The target is the type II secretion system protein GspE N-terminal domain-containing protein from Eneladusvirus BF.

Target sequence: MTTIIVTRNTNIGSINELIELINKHGSENVTIKSMYNLLSSSNCSVQELYNLLQVLNSESAGVLINNILDDNRLYNKVLENSEFTETQINEHLYDIAVAKKAHIQNVRTSTTIEQLNKLAEANIAPLYYVEVLPVIDLPFIQKYGEQMDLLGVVRNSRNPAVVAFAQNLLNNKE

Starting binder sequence: STRRLRRLYVYLHQLERIMARLERRIRAGDGEFIEDLEEEYEFLLERYERVRNDPAVQRYIRRLRAQ

All structures and changes in binding described here are computed predictions, not measurements.

What do Y11I and R17Q, both in the binder's first helix, do to the starting design?

Result: Predicted affinity decreases. Y11 lay against target V63 and N66 and hydrogen-bonded to N67; isoleucine touches G62 and N66 but cannot make that bond. Q17 still meets target E59 but loses arginine's salt bridge to it and its contacts with E146. The binder shifts, and either loss could matter.

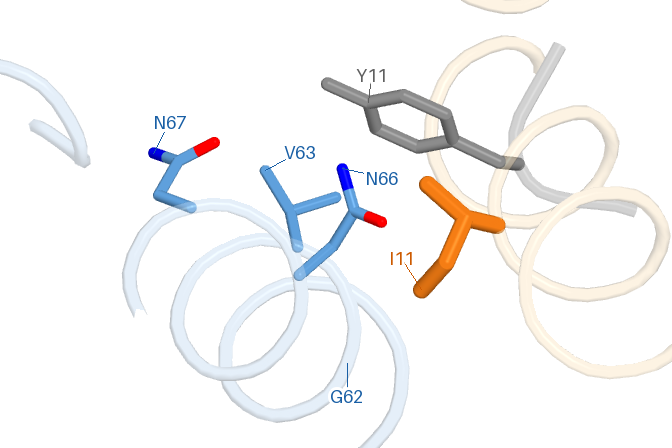
Y11I beside target G62, V63, N66 and N67, with the old side chain gray, the new one orange and target residues blue. In every panel, a dashed line is a polar contact in that particular model; the text counts only contacts that most of the models share.

How does the starting design respond to R7Y in helix 1 and F33Y in the following loop?

Result: The variant's predicted affinity decreases. R7 hydrogen-bonded to target N66 and rested on L69, whereas tyrosine lies against Y94 and A97. Binder residue 33 keeps its contacts with target I4 and I5, so position 7 is the likelier cause. Binder R6 also ends up near the like charge of target K101.

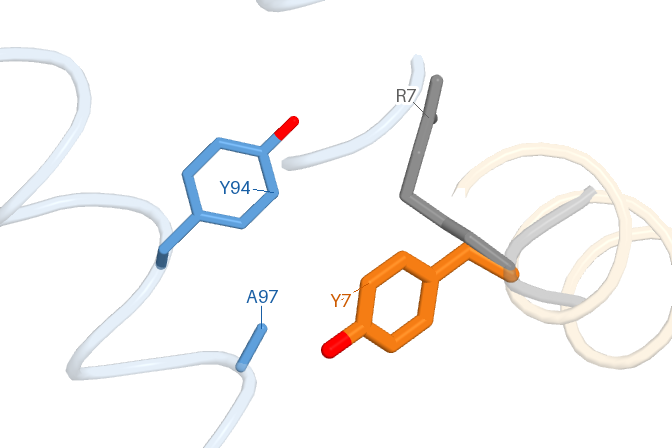
R7Y with target Y94 and A97, the old binder overlaid on the new pose.

What if R3D in helix 1 is combined with E40K and F43V in helix 2?

Result: Predicted affinity decreases sharply, and no reliable pose emerges. R3 only grazed target Y94, but E40 hydrogen-bonded to the backbone of target I32 and K33, and F43 covered I32, K33 and Y36. Lysine cannot accept such bonds, and valine offers much less surface than phenylalanine.

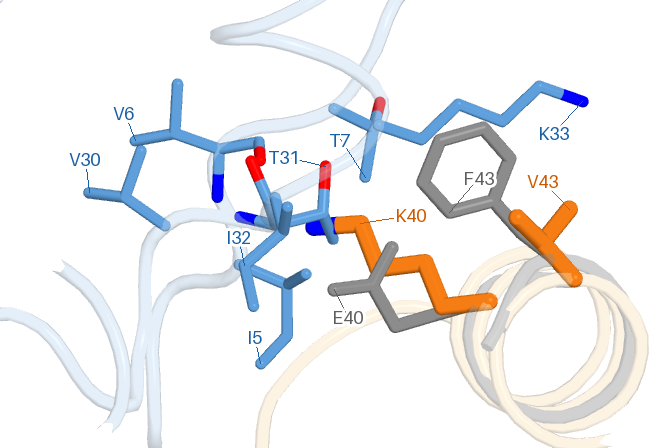
E40K and F43V near target T31, I32 and K33, overlaid on the earlier pose.

What comes of D36Q and E40F, a turn apart in helix 2?

Result: There is a large decrease in predicted affinity, with no dependable placement of the binder. D36 had rested on target T7. Phenylalanine at 40 has no way to hydrogen-bond to the target backbone, which may be the greater loss.

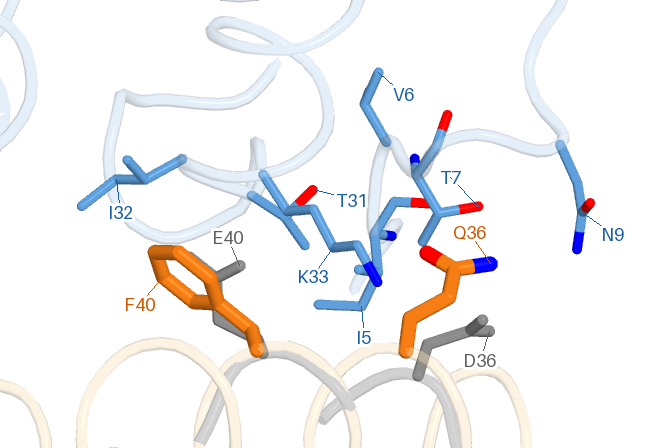
E40F and D36Q near target T7, I32 and K33, overlaid on the earlier pose.

How does R7Y fare alongside its neighbour L8I?

Result: Predicted affinity decreases. Y7 again trades target N66 and L69 for Y94, and I8 loses leucine's faint contact with N66. The binder shifts, gaining salt bridges from R3 to target D95 and from R50 to target D70. Two declines with R7Y suggest that arginine suits this position better.

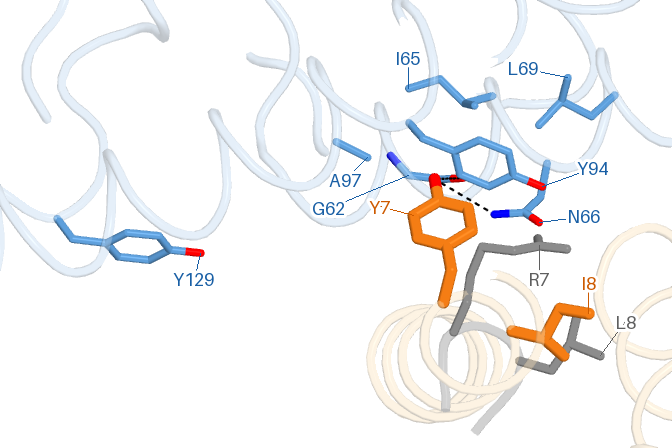
R7Y and L8I with target N66, L69 and Y94.

What happens with L15I in helix 1 plus E40L and F43E in helix 2?

Result: Predicted affinity decreases steeply, and the pose becomes uncertain. L15 had contacted target V63. The helix 2 substitutions swap chemistries, putting a hydrocarbon where the target backbone offers hydrogen bonds and a charge where a ring covered target I32 and Y36. Both are plausible mismatches.

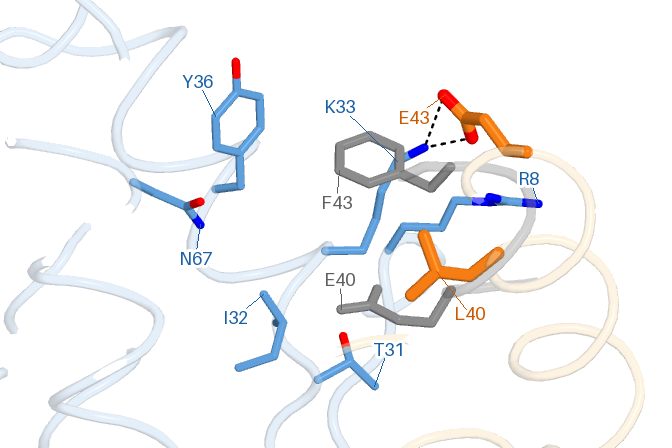
F43E and E40L with target I32, K33 and Y36.

What is the effect of pairing F33Y in the loop with E39H in helix 2?

Result: Predicted affinity increases, making this the best design so far, and both substitutions carry forward. Y33 lies on target I5 and T7, where phenylalanine lay on I4 and I5. H39 gives up salt bridges to target R8 and K33 but still touches both and hydrogen-bonds to R8, while binder D36 gains a salt bridge to R8. The credit cannot be divided between the two substitutions.

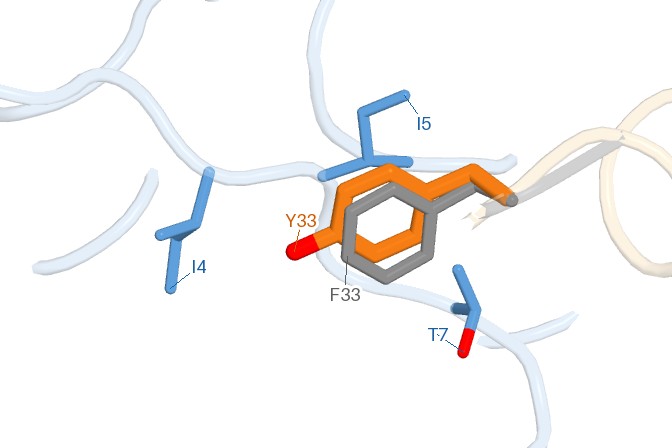
F33Y with target I4, I5 and T7, the old binder overlaid on the new pose.

Building on that design, what do H13N in helix 1 and D36Q in helix 2 do?

Result: Predicted affinity decreases. Neither residue at 13 holds a steady target contact. Q36 stays on target T7 but loses aspartate's salt bridge to R8 and hydrogen bond to N9, suggesting that the negative charge is useful here.

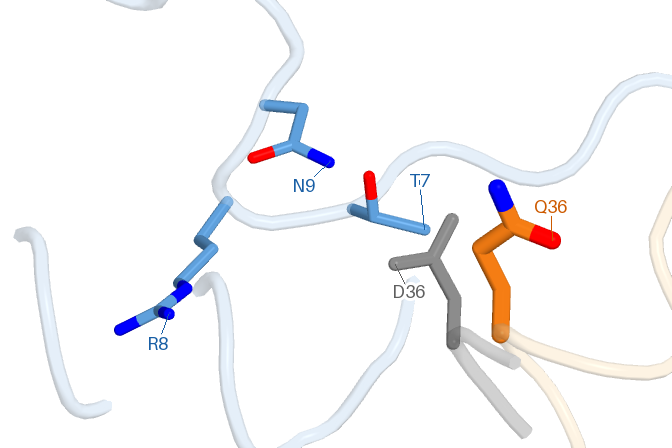
D36Q with target T7, R8 and N9.

What about R21K in helix 1 together with F43L in helix 2?

Result: A large decrease in predicted affinity follows, without a trustworthy pose. R21 had touched target E28 and formed a salt bridge with E59. Lysine keeps the charge and leucine stays hydrophobic, so shape may matter, such as the flat ring of F43 against target I32, K33 and Y36.

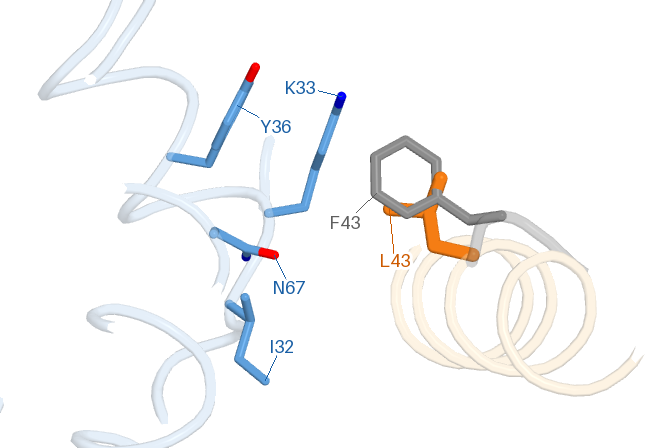
F43L with target I32, K33 and Y36.

How does the design take Q14E in helix 1, E40S in helix 2 and the reversion H39E?

Result: Predicted affinity decreases greatly, and the binder has no well-defined position. Q14 had hydrogen-bonded to the backbone of target S58 and touched E59 and G62. Glutamate at 39 was compatible with a pose in the starting design, so suspicion falls on E14 or on S40, which is probably too short to reach the target backbone.

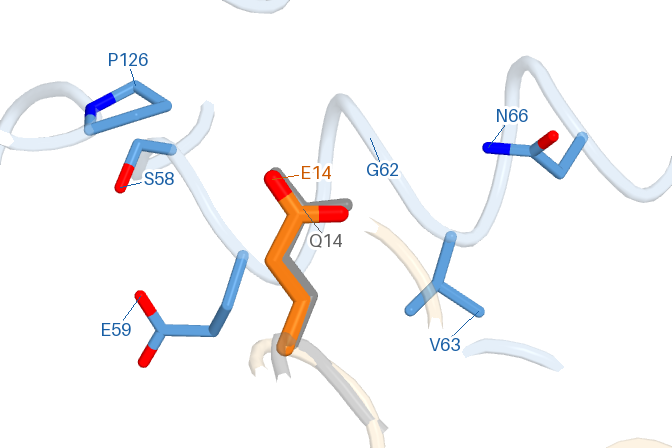
Q14E near target S58, E59 and G62, overlaid on the earlier pose.

What if two acidic residues in helix 2 exchange lengths, through D36E and E40D?

Result: Predicted affinity decreases sharply. Yet E36 retains its contacts with target T7, R8 and N9, and D40 still hydrogen-bonds to the backbone of target I32 and K33. Binder R21 loses its salt bridge to target E59, while R7 gains one to target D70. These contacts do not explain so large a change.

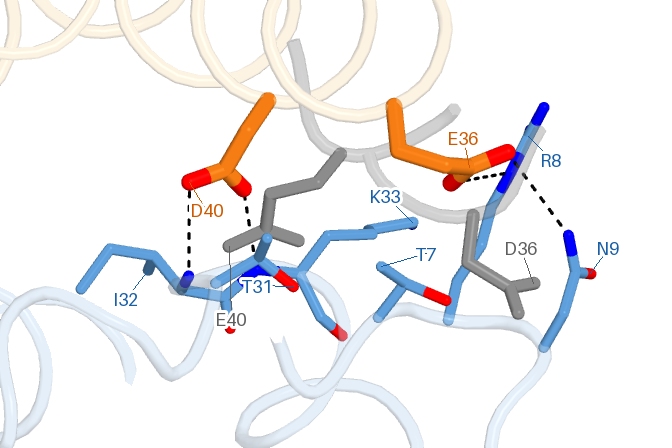
E40D and D36E with target R8, N9, I32 and K33.

What follows from the loop reversion Y33F combined with F43L?

Result: The decrease in predicted affinity is large. F33 keeps target I5 but loses T7, and L43 touches only target K33, leaving I32 and Y36. As the binder shifts, its L44 also comes off target I32. Leucine appears unable to cover this patch as the ring did, though the reversion may contribute.

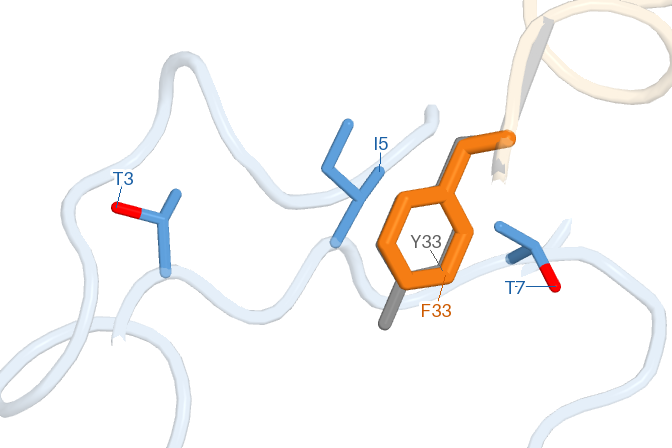
Y33F with target T3, I5 and T7, the old binder overlaid on the new pose.

How do L15K and R25M in helix 1 fare with R52M in helix 2?

Result: Predicted affinity decreases steeply, with no reliable pose. R52 had no lasting target contact. Lysine brings a charge to where L15 met hydrophobic target V63, and methionine cannot replace the hydrogen bonds from R25 to target N29 and the E28 backbone. Either could be responsible.

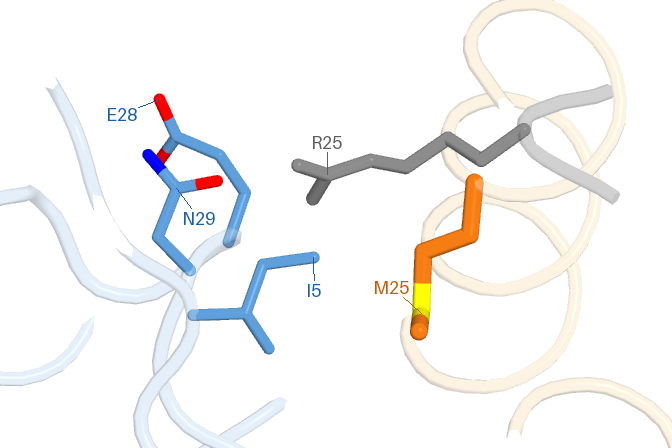
R25M near target I5, E28 and N29, overlaid on the earlier pose.

What do R21K in helix 1, Y33H in the loop and L64I in helix 3 do together?

Result: Predicted affinity decreases, and the binder shifts. K21 loses arginine's hold on target E28 and E59, while the smaller H33 touches target I5 but not T7. Position 64 has no steady target contact before or after. Since R21K still permits a pose here, F43L looks the likelier reason their earlier pairing lacked one.

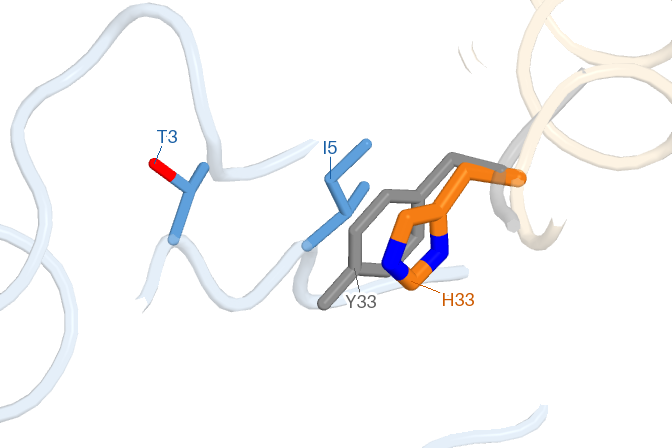
Y33H with target T3 and I5, the old binder overlaid on the new pose.

What happens when helix 2 receives F43L, L44K and R47K?

Result: Predicted affinity decreases greatly, and no convincing pose is found. F43 and L44 had both rested on target I32, and R47 hydrogen-bonded to target N67. Shrinking one hydrophobic partner of I32 and charging the other probably undermines that patch.

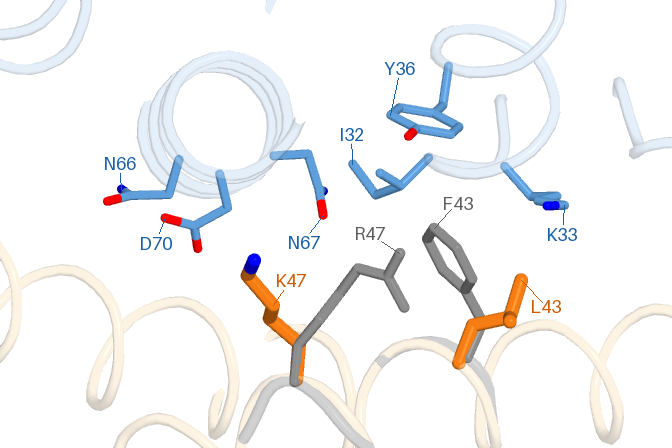
R47K and F43L near target I32, Y36 and N67, overlaid on the earlier pose.

What is the effect of Q14D, R47P and R65E, one in each helix?

Result: Predicted affinity increases, and all three enter the best design so far. D14 touches target E59 but loses glutamine's contacts with S58 and G62. P47 gives up the hydrogen bond to target N67, and position 65 has no steady contact either way. These local changes do not explain the gain, and proline usually strains a helix. The benefit may come from a shift in pose, in which binder R7 gains a salt bridge to target D70 and Y11 regains its hydrogen bond to target N67.

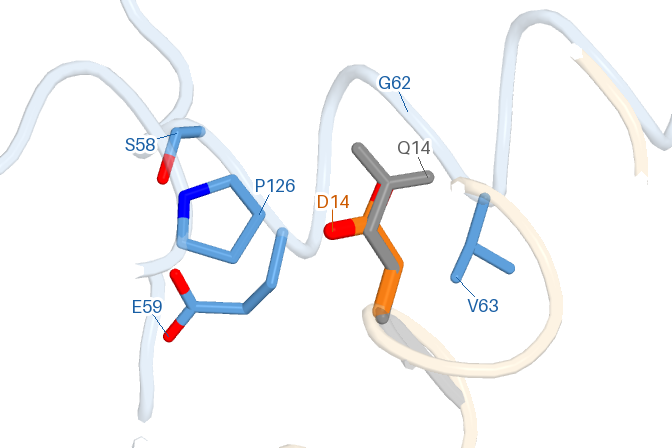
Q14D with target S58, E59 and G62, the old binder overlaid on the new pose.

How does this design respond to R3H in helix 1 with F43V and L44Y in helix 2?

Result: There is a large decrease in predicted affinity, and the pose is no longer dependable. R3 had rested on target Y94. Valine removes the ring at 43 while tyrosine adds bulk at 44, probably spoiling the fit around target I32.

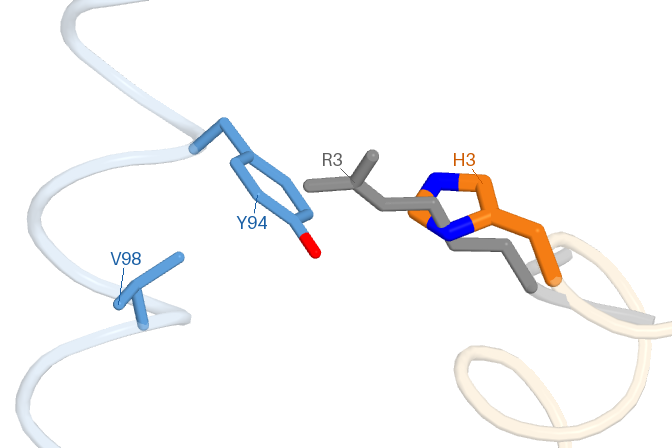
R3H near target Y94 and V98, overlaid on the earlier pose.

The best design overall carries Q14D, F33Y, E39H, R47P and R65E. Its predicted affinity is much higher than that of the starting design, and its interface is modelled with confidence.

Final binder sequence: STRRLRRLYVYLHDLERIMARLERRIRAGDGEYIEDLEHEYEFLLEPYERVRNDPAVQRYIRRLEAQ

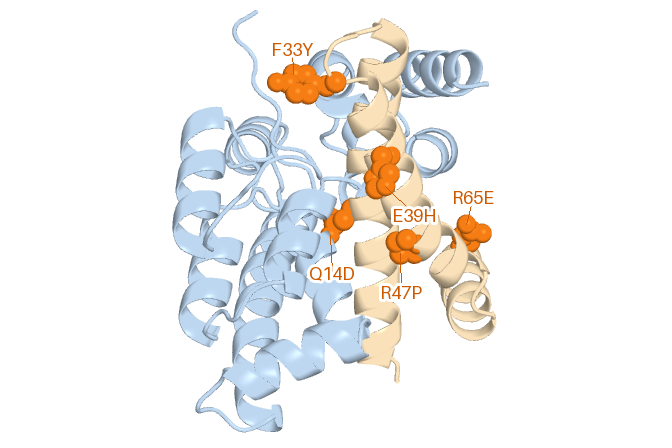
The final complex, with the target pale blue, the binder pale orange and side chains that differ from the start as orange spheres.

The predictions favor a binder whose second helix presents E40 to the backbone of target I32 and K33, the aromatic F43 to target I32, K33 and Y36, and the hydrophobic L44 to target I32. Every variant that altered 40 or 43 shows a large decrease in predicted affinity, even with similar side chains, although none changed either position alone. Nearby, the models favor Y33 along target I4, I5 and T7, where it also hydrogen-bonds to the I5 backbone, with acidic D36 and H39 beside target R8.

On the first helix, they favor R7 reaching target N66 and D70, Y11 bonding to target N67, and hydrophobic L15 and I18 against target V63. Arginines at 17 and 21 pair with target E59, and R25 bonds to target E28 and N29. D14, P47 and E65 are supported only as a set. The predictions argue against replacing E40 or F43, putting charges on the hydrophobic contacts at 15 and 44, neutralizing D36, or exchanging these arginines for side chains with less reach or fewer hydrogen-bond donors.